# Nanobody variants against the ribonuclease VapC

The starting design was a 122-residue nanobody (VHH) that sat against the bacterial ribonuclease VapC with all three CDRs engaged, chiefly CDR2 and CDR3.

Target sequence: MIAIDTNVLVRFLTQDDPDQARAATNLMNGLGESDPGFVCREVVVELVWVLERAYGFGRSDVARALEGLLSAAEIVVEAADDVGRTAFRYREGGFGFADLMIAAAARRQDAVPLVTFDRKAARIPGVELLTH

Starting nanobody: QVQLVESGGALVQPGGSLRLSCAASGFTVSNSPIRWYRQAPGKEREWVATISGILGLHAYEDSVKGRFTISRDDARNTVYLQMNSLKPEDTAVYYCAKARGYRGGEWRPESWGQGTQVTVSS

Backbone model:
């Protein structure tokens, strides 16, 4: 099992650099259920940021890319259930993907409430605004 | 030999709709980012929309969001730009380009079509 970094996924998903996209595609084609690629939570969060903010892709498209990774038998996504629920909620709008993943991590640890200065993020269930 | 041929440009009334086509040959449209640009008289060429990757990820310039839709027909190796609610400021020559991404969303066009004229007149 190997780990896959954000830029490999970006090249694979966007095909924006012919040489690196070919290399990324060859790597992905070499994976299987018995020898999968691993995608950690940090890469998932960075991937969303890159596709949304750097490339300007819409939430629906970014969520669809995550759902593709989650459905691939040759890919193991860390905390896949959290990523899946977060992708669904992210597609609906109103919250940033990172904020949703942070809230999901806090919930998984039973570390609630998650405390924030961000008024929008405080509307996420289990999240509270820190007033001053 | 990479070729891109735009078509579908016309004269339309404000509020009207057009569908532009970009027929590609010499490469597969799903294997390269394709971007629409436009150039109004006396202005620099500006980006309008992007479709990228096997999943067909989409991005739009702010002034066209909600009005323009980029799409792709992989069987015909063709990219489309559906333009709705057209305004006089959309008047331009529209170009499609095969592009390369550079450093996290920076785009470099590699091949251009000849362009198709869109005129929105009162």

All structures and outcomes here came from computation, with nothing measured at the bench. Numbering runs sequentially along each chain and follows no antibody scheme.

One side of the site was the target's Thr14 to Pro18 stretch, where a helix gave way to a loop. In CDR2, Ser52 and Gly53 hydrogen-bonded to the backbone of target Thr14, while Pro33 of CDR1 rested on target Gln15 and Asp16. In CDR3, Arg100 formed a salt bridge with target Asp17, Gly101 bonded to the backbone of target Asp16, and Trp107 lay against target Asp16 and Tyr55. On the other side, binder Leu55, Leu57, His58 and Ala59 lined the target's loop and helix from Gly56 to Ala65.

## P33K/G101I

The first variant replaced binder Pro33, which lay against target Gln15 and Asp16, with lysine, and binder Gly101, the backbone partner of that aspartate, with isoleucine. It scored below the starting design, which remained the incumbent. No reliable bound arrangement emerged. Lysine might seem suited to an acidic loop, but losing proline's rigidity or adding a branched side chain at 101 may have spoiled the fit.

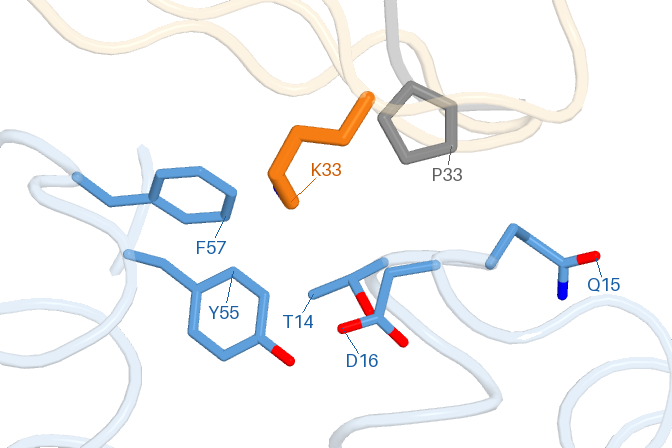
P33K beside target Thr14, Gln15 and Asp16, with the old side chain gray, the new one orange and target residues blue. The close-ups each come from a single predicted structure, whose polar contacts are dashed; a bond that most other predictions lack is treated as absent in the text.

## L55W/G101H

Binder Leu55, which touched target Ala65 and bonded through its backbone to target Arg64, became tryptophan, while binder Gly101, opposite target Asp16, became histidine. Predicted binding was essentially unchanged, and the incumbent stayed.

Trp55 kept the backbone bond and leaned on target Gly68. His101 gave up the glycine's backbone bond but lay against target Asp16, Ala54 and Tyr55, hydrogen-bonding to the tyrosine and to the alanine's backbone. The new interactions may simply have offset those lost.

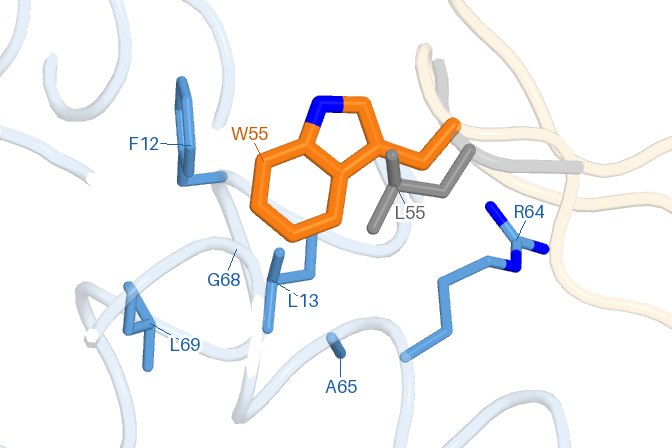
L55W near target Leu13, Arg64, Ala65 and Gly68.

## G53F

Binder Gly53, joined main chain to main chain with target Thr14, was changed to phenylalanine. The variant underperformed in silico and could not be placed on the target with confidence. Such a close approach of two backbones probably left little room for an aromatic ring, and the loop may also have needed glycine's conformational freedom.

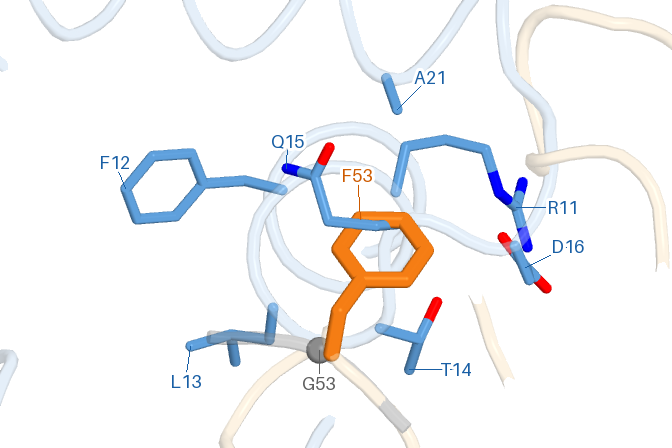
G53F overlaid on the incumbent's pose, near target Leu13, Thr14 and Gln15.

## P33E/H58A

Glutamate replaced binder Pro33 beside target Gln15 and Asp16, and alanine replaced binder His58, which touched target Asp61 and hydrogen-bonded to it through both side chain and backbone. Together the edits were predicted to impair binding, and the pose was uncertain. Either could have been responsible, since one brought an acid toward an aspartate and the other removed a hydrogen-bonding ring.

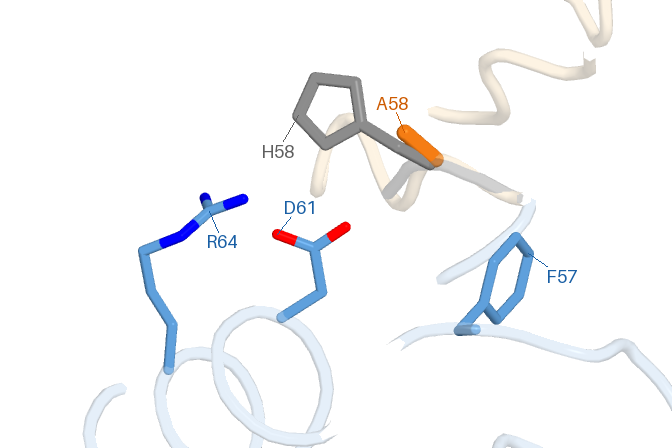
H58A overlaid on the incumbent's pose, with target Phe57, Asp61 and Arg64.

## P33K/G104D

Lysine again took the place of binder Pro33 against target Gln15 and Asp16, now with aspartate replacing binder Gly104, which only grazed target Ala54. This variant scored below the incumbent and gave no dependable complex. Every variant lacking Pro33 had underperformed, which suggested that its compact ring suited the target loop, although each had carried a second edit.

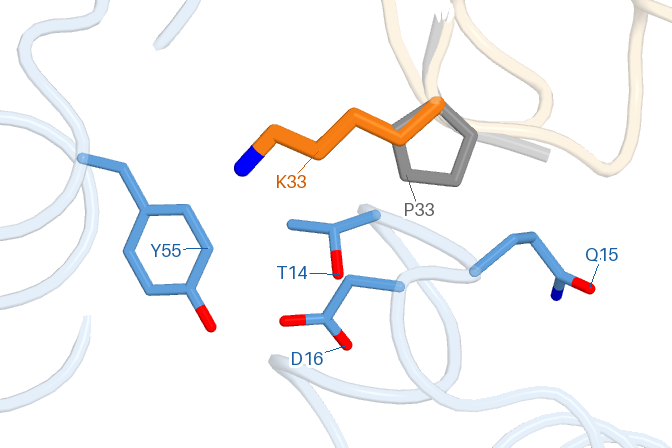
P33K superposed on the incumbent's pose, beside target Gln15, Asp16 and Tyr55.

## G56H/G101I

Binder Gly56, in faint contact with target Asp61 and Arg64, became histidine, and binder Gly101, bonded to target Asp16, became isoleucine. The pair underperformed in silico, leaving the binding geometry unresolved. Replacing glycines with bulky residues could have crowded the interface or strained either loop, and the two effects could not be separated.

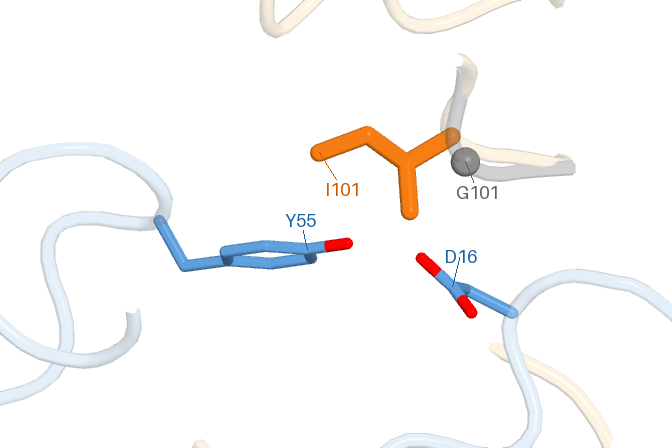
G101I overlaid on the incumbent's pose, with target Asp16 and Tyr55.

## S52Y

Binder Ser52 hydrogen-bonded to the backbone of target Thr14 and touched target Phe57. Exchanging it for tyrosine was predicted to impair binding, and no trustworthy pose resulted. Tyrosine also carries a hydroxyl, but at the far end of a ring, so it probably could not reproduce serine's short bond in the space available.

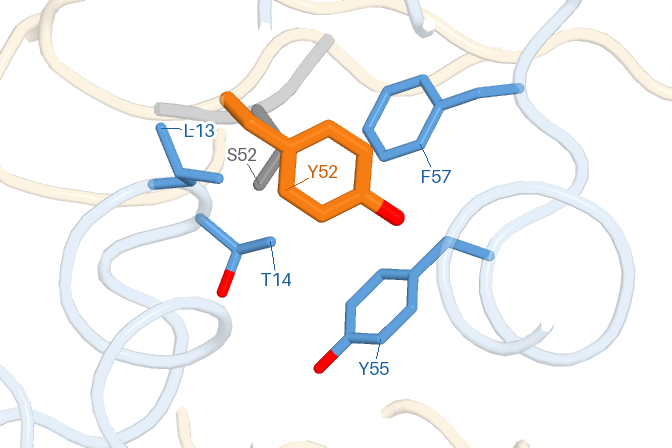
S52Y among target Leu13, Thr14, Tyr55 and Phe57.

## G101D

Here binder Gly101, the backbone partner of target Asp16, was changed on its own to aspartate. The variant scored below the incumbent, with no clear placement on the target. Repulsion from target Asp16 and Asp17 was a plausible cause. Size alone seemed a weaker explanation, because the larger histidine had been accommodated at this position.

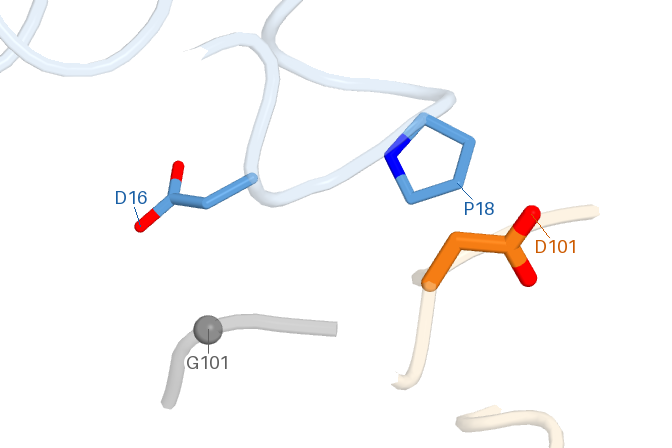
G101D superposed on the incumbent's pose, near target Asp16 and Pro18.

## G56A/L57F

Two CDR2 neighbors changed together. Gly56, which brushed target Asp61 and Arg64, became alanine, and Leu57, which lay on target Phe57 and Asp61, became phenylalanine. The variant outperformed the incumbent in silico, and both edits were carried forward.

Binder Ala56 remained peripheral. The binder's new Phe57 kept the leucine's partners and also reached target Leu13, Leu51 and Ala65. Nearby, binder Ile54 gained contact with target Phe12 and a backbone bond to target Leu13. Better filling of a hydrophobic recess by the ring was the likeliest explanation, though alanine could have helped by stiffening the loop.

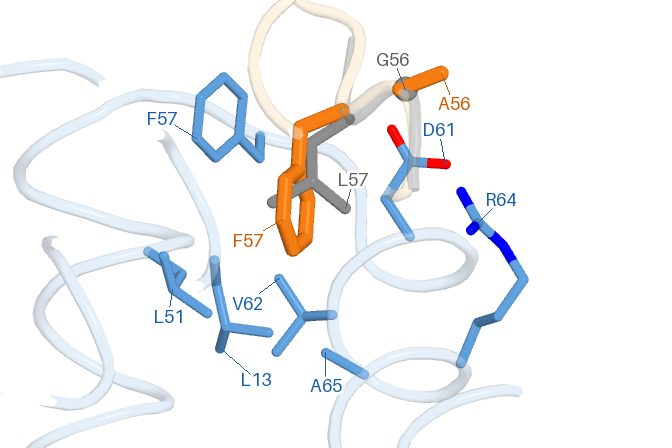
G56A/L57F with target Leu13, Leu51, Phe57, Asp61, Arg64 and Ala65.

## L55V/G104D

Binder Leu55, touching target Ala65 and backbone-bonded to target Arg64, was shortened to valine. Binder Gly104, which skimmed target Ala54 and Tyr55, became aspartate. This variant scored far above the incumbent and replaced it.

Val55 retained the backbone bond but lost the contact with target Ala65, and binder Ile54 lost its recent gains. Asp104 formed a salt bridge with target Arg11, sat against target Val50 and Tyr55, and hydrogen-bonded to that tyrosine, although it also came near the like charge of target Asp16. These new interactions probably outweighed the losses, but neither edit was tested alone. In hindsight, the result pointed toward lysine as the liability in P33K/G104D, allowing for the different background.

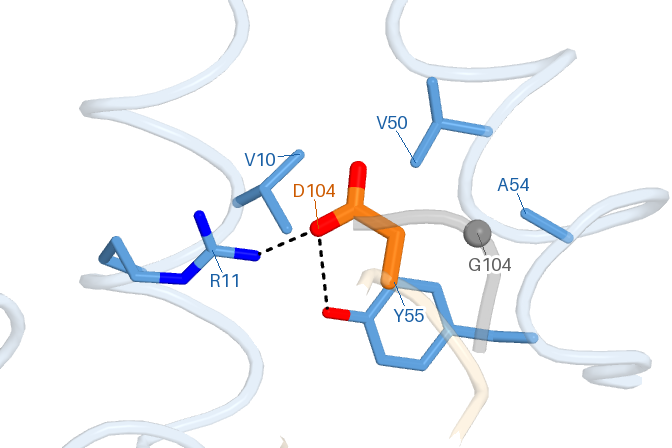
G104D with target Arg11, Val50, Ala54 and Tyr55.

## V55F/G101H

Phenylalanine replaced binder Val55, whose backbone bonded to target Arg64, and histidine replaced binder Gly101 opposite target Asp16. The combination underperformed in silico and was set aside.

Phe55 kept the bond and added contacts with target Leu13 and Ala65, and binder Ile54 regained its hold on target Phe12 and Leu13. His101 again traded the glycine's bond for bonds to target Ala54 and Tyr55. Meanwhile, binder Asp104 no longer sat near target Asp16, but lost its salt bridge to target Arg11 and its contact with target Val50. Histidine may have displaced the aspartate, a cost it could not have incurred while position 104 was glycine.

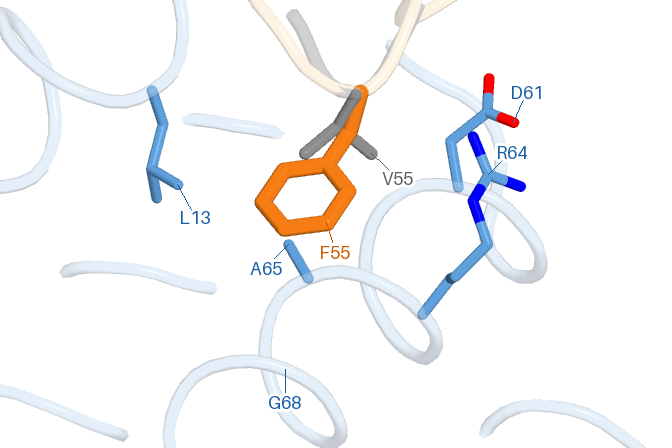
V55F near target Leu13, Arg64, Ala65 and Gly68.

## A56V/D104R

Binder Ala56, at the fringe of target Asp61 and Arg64, became valine, and binder Asp104, the salt-bridge partner of target Arg11, became arginine. The variant scored far below the incumbent and had no convincing bound pose. Reversing the charge probably turned attraction to that target arginine into repulsion, although the branched valine may have added strain.

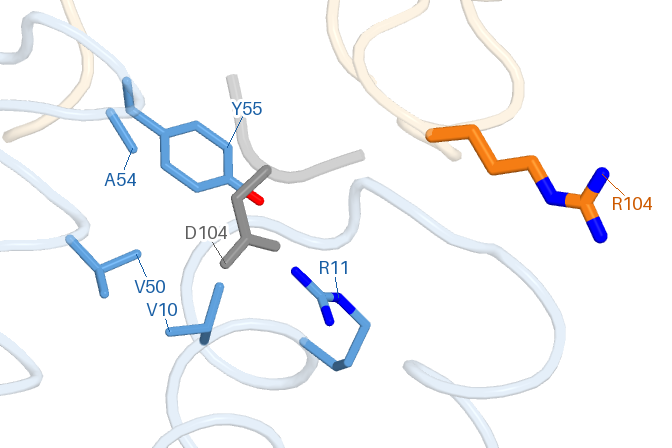
D104R overlaid on the incumbent's pose, with target Arg11, Val50 and Tyr55.

## G105M/W107T

In CDR3, Gly105 lightly touched target Ala54 and Tyr55, while Trp107 rested on target Asp16 and Tyr55. Changing them to methionine and threonine, respectively, was predicted to impair binding severely. The complex could not be modelled reliably. Threonine was unlikely to cover the surface that the indole had, and methionine might have distorted the loop next to binder Asp104.

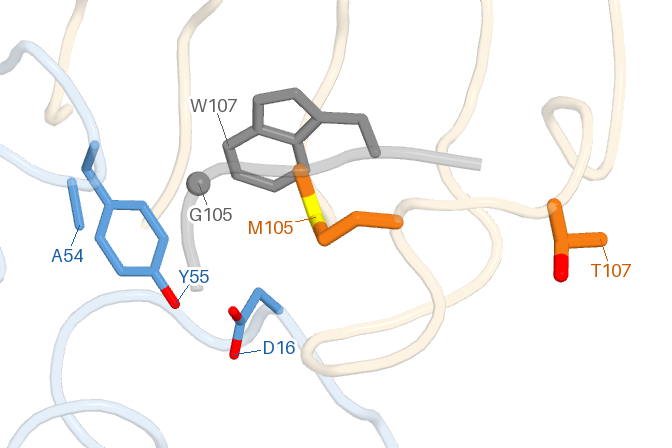
G105M/W107T superposed on the incumbent's pose, beside target Asp16, Ala54 and Tyr55.

## S52L/F57L

Leucine replaced both binder Ser52, bonded to the backbone of target Thr14, and binder Phe57, seated among target Leu13, Leu51, Phe57, Asp61 and Ala65. The variant underperformed by a wide margin in silico, and its placement was uncertain. Leucine at 57 had been compatible with the starting pose, so the reversion probably cost some packing, while added bulk and a missing hydroxyl at 52 may have been more disruptive.

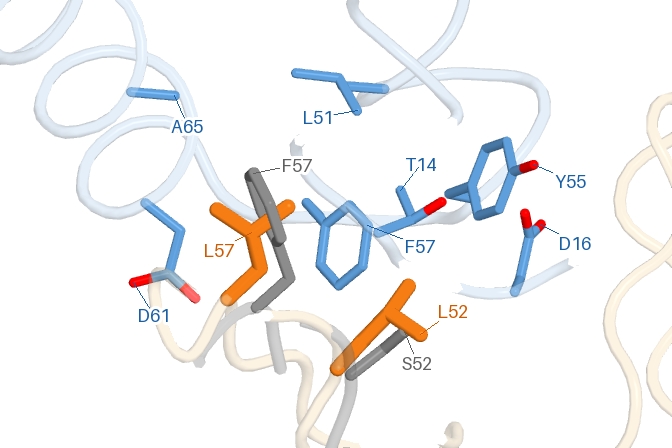
S52L/F57L with target Thr14, Leu51, Phe57, Asp61 and Ala65.

## F57Y/R100K

Binder Phe57, in the recess by target Leu13 and Leu51, became tyrosine. Binder Arg100, which by now lay on target Pro18 without its original salt bridge, became lysine. Conservative as both edits were, the variant scored far below the incumbent and yielded no credible pose. Burying a hydroxyl among nonpolar side chains could have been costly, but a contribution from losing arginine's flat guanidinium group could not be excluded.

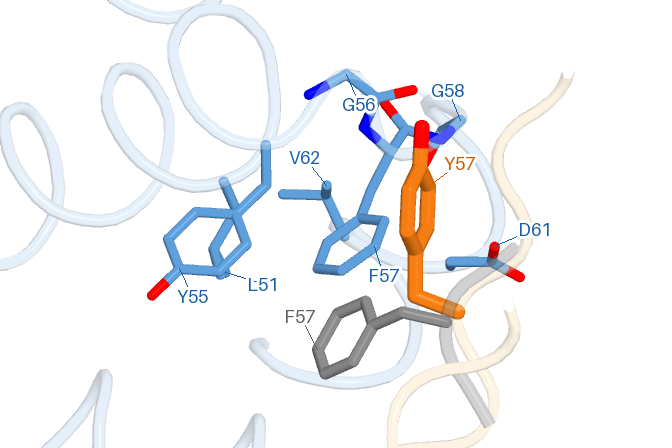
F57Y overlaid on the incumbent's pose, near target Leu51, Phe57, Asp61 and Val62.

## G53P

Proline was substituted for binder Gly53, which still shared a backbone hydrogen bond with target Thr14. Predicted binding fell sharply, with no well-defined complex. Proline lacks an amide hydrogen and restricts the main chain, and either property could have broken that pairing. Together with G53F, this suggested that the position needed glycine's small size and flexibility.

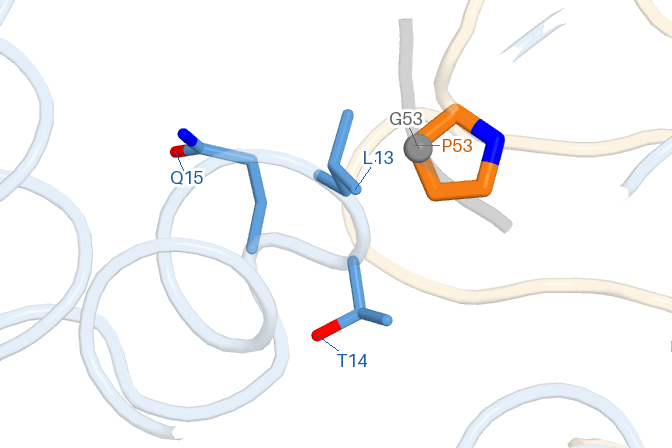
G53P beside target Leu13, Thr14 and Gln15.

## V55Q

Binder Val55, which contributed a backbone hydrogen bond to target Arg64, was changed to glutamine. This single edit outperformed the incumbent in silico and was kept.

Gln55 made only glancing contact with target Arg64 and Ala65, and the backbone bond to that arginine now came from binder Ala56. Farther off, binder Asp104 was no longer close to the like charge of target Asp16. The glutamine's own contacts did not explain the gain, which may have reflected a small adjustment in how the loops sat.

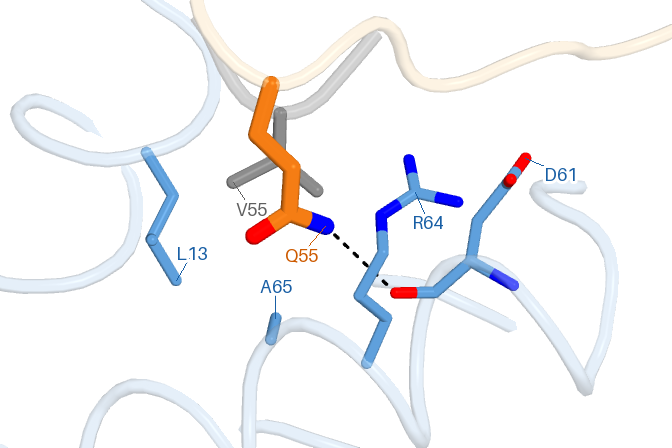
V55Q near target Leu13, Asp61, Arg64 and Ala65.

## F57M/G105K

Methionine replaced binder Phe57 in the recess by target Leu13, Leu51 and Phe57, and lysine replaced binder Gly105 at the edge of target Ala54 and Tyr55. The variant scored far below the incumbent and could not be positioned with any certainty. A flexible methionine probably filled the recess less well than a ring, and lysine may have disturbed the loop or the neighboring salt bridge.

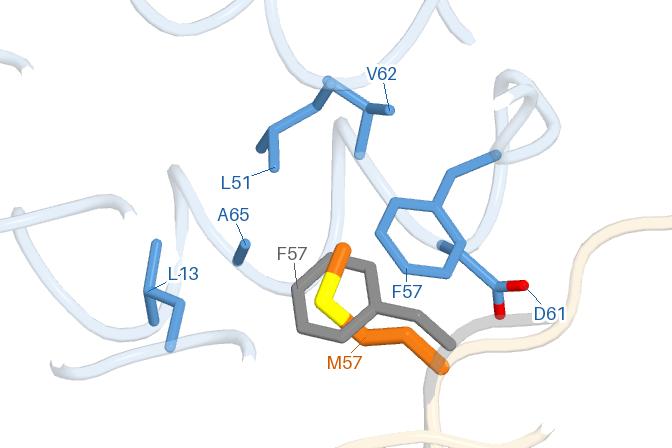
F57M among target Leu13, Leu51, Phe57, Val62 and Ala65.

## The design carrying V55Q with G56A/L57F/G104D

The best design of the series was the V55Q variant, which differed from the start by L55Q/G56A/L57F/G104D. It scored far above the starting nanobody, and its interface was predicted with confidence.

Final nanobody: QVQLVESGGALVQPGGSLRLSCAASGFTVSNSPIRWYRQAPGKEREWVATISGIQAFHAYEDSVKGRFTISRDDARNTVYLQMNSLKPEDTAVYYCAKARGYRDGEWRPESWGQGTQVTVSS

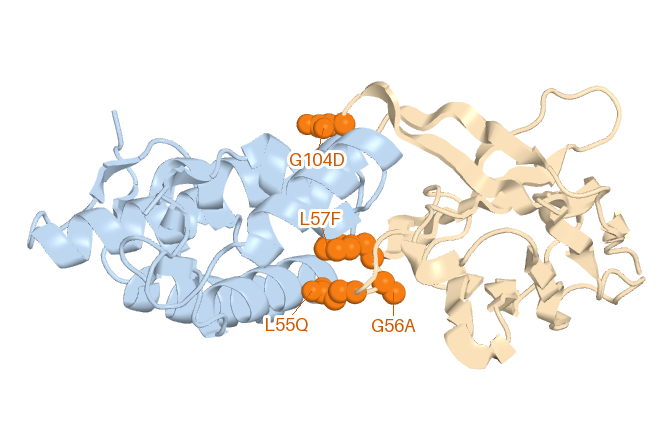
The whole final complex, with the target pale blue, the binder pale orange and side chains that differ from the start shown as orange spheres.

## What VapC asked of a binder

The predictions favored a hydrophobic anchor in CDR2 and a charged one in CDR3: phenylalanine at binder position 57, against target Leu13, Leu51, Phe57 and Ala65, and aspartate at binder position 104, paired with target Arg11. Each arrived with another edit, so their individual importance remained an inference. Beside the ring, the favored binder had a small alanine at 56 and glutamine at 55, where aromatic replacements had brought no net gain in the pairs tested.

Along target Thr14 to Asp16, the predictions favored small binder residues that allowed close hydrogen bonding to the backbone, namely Ser52, Gly53 and Gly101, each supported by a single-edit variant. Binder Pro33, His58, Arg100 and Trp107 supplied the surrounding contacts and, with Gly105, appeared worth retaining, though that evidence came only from paired edits.

The changes to avoid, by these predictions, were bulk at binder positions 52 and 53, proline at 53 and an acid at 101. Less certainly, they included positive charge at 104, a smaller or more polar residue at 57, and histidine at 101 alongside Asp104, where extra contacts came with the loss of the salt bridge to target Arg11.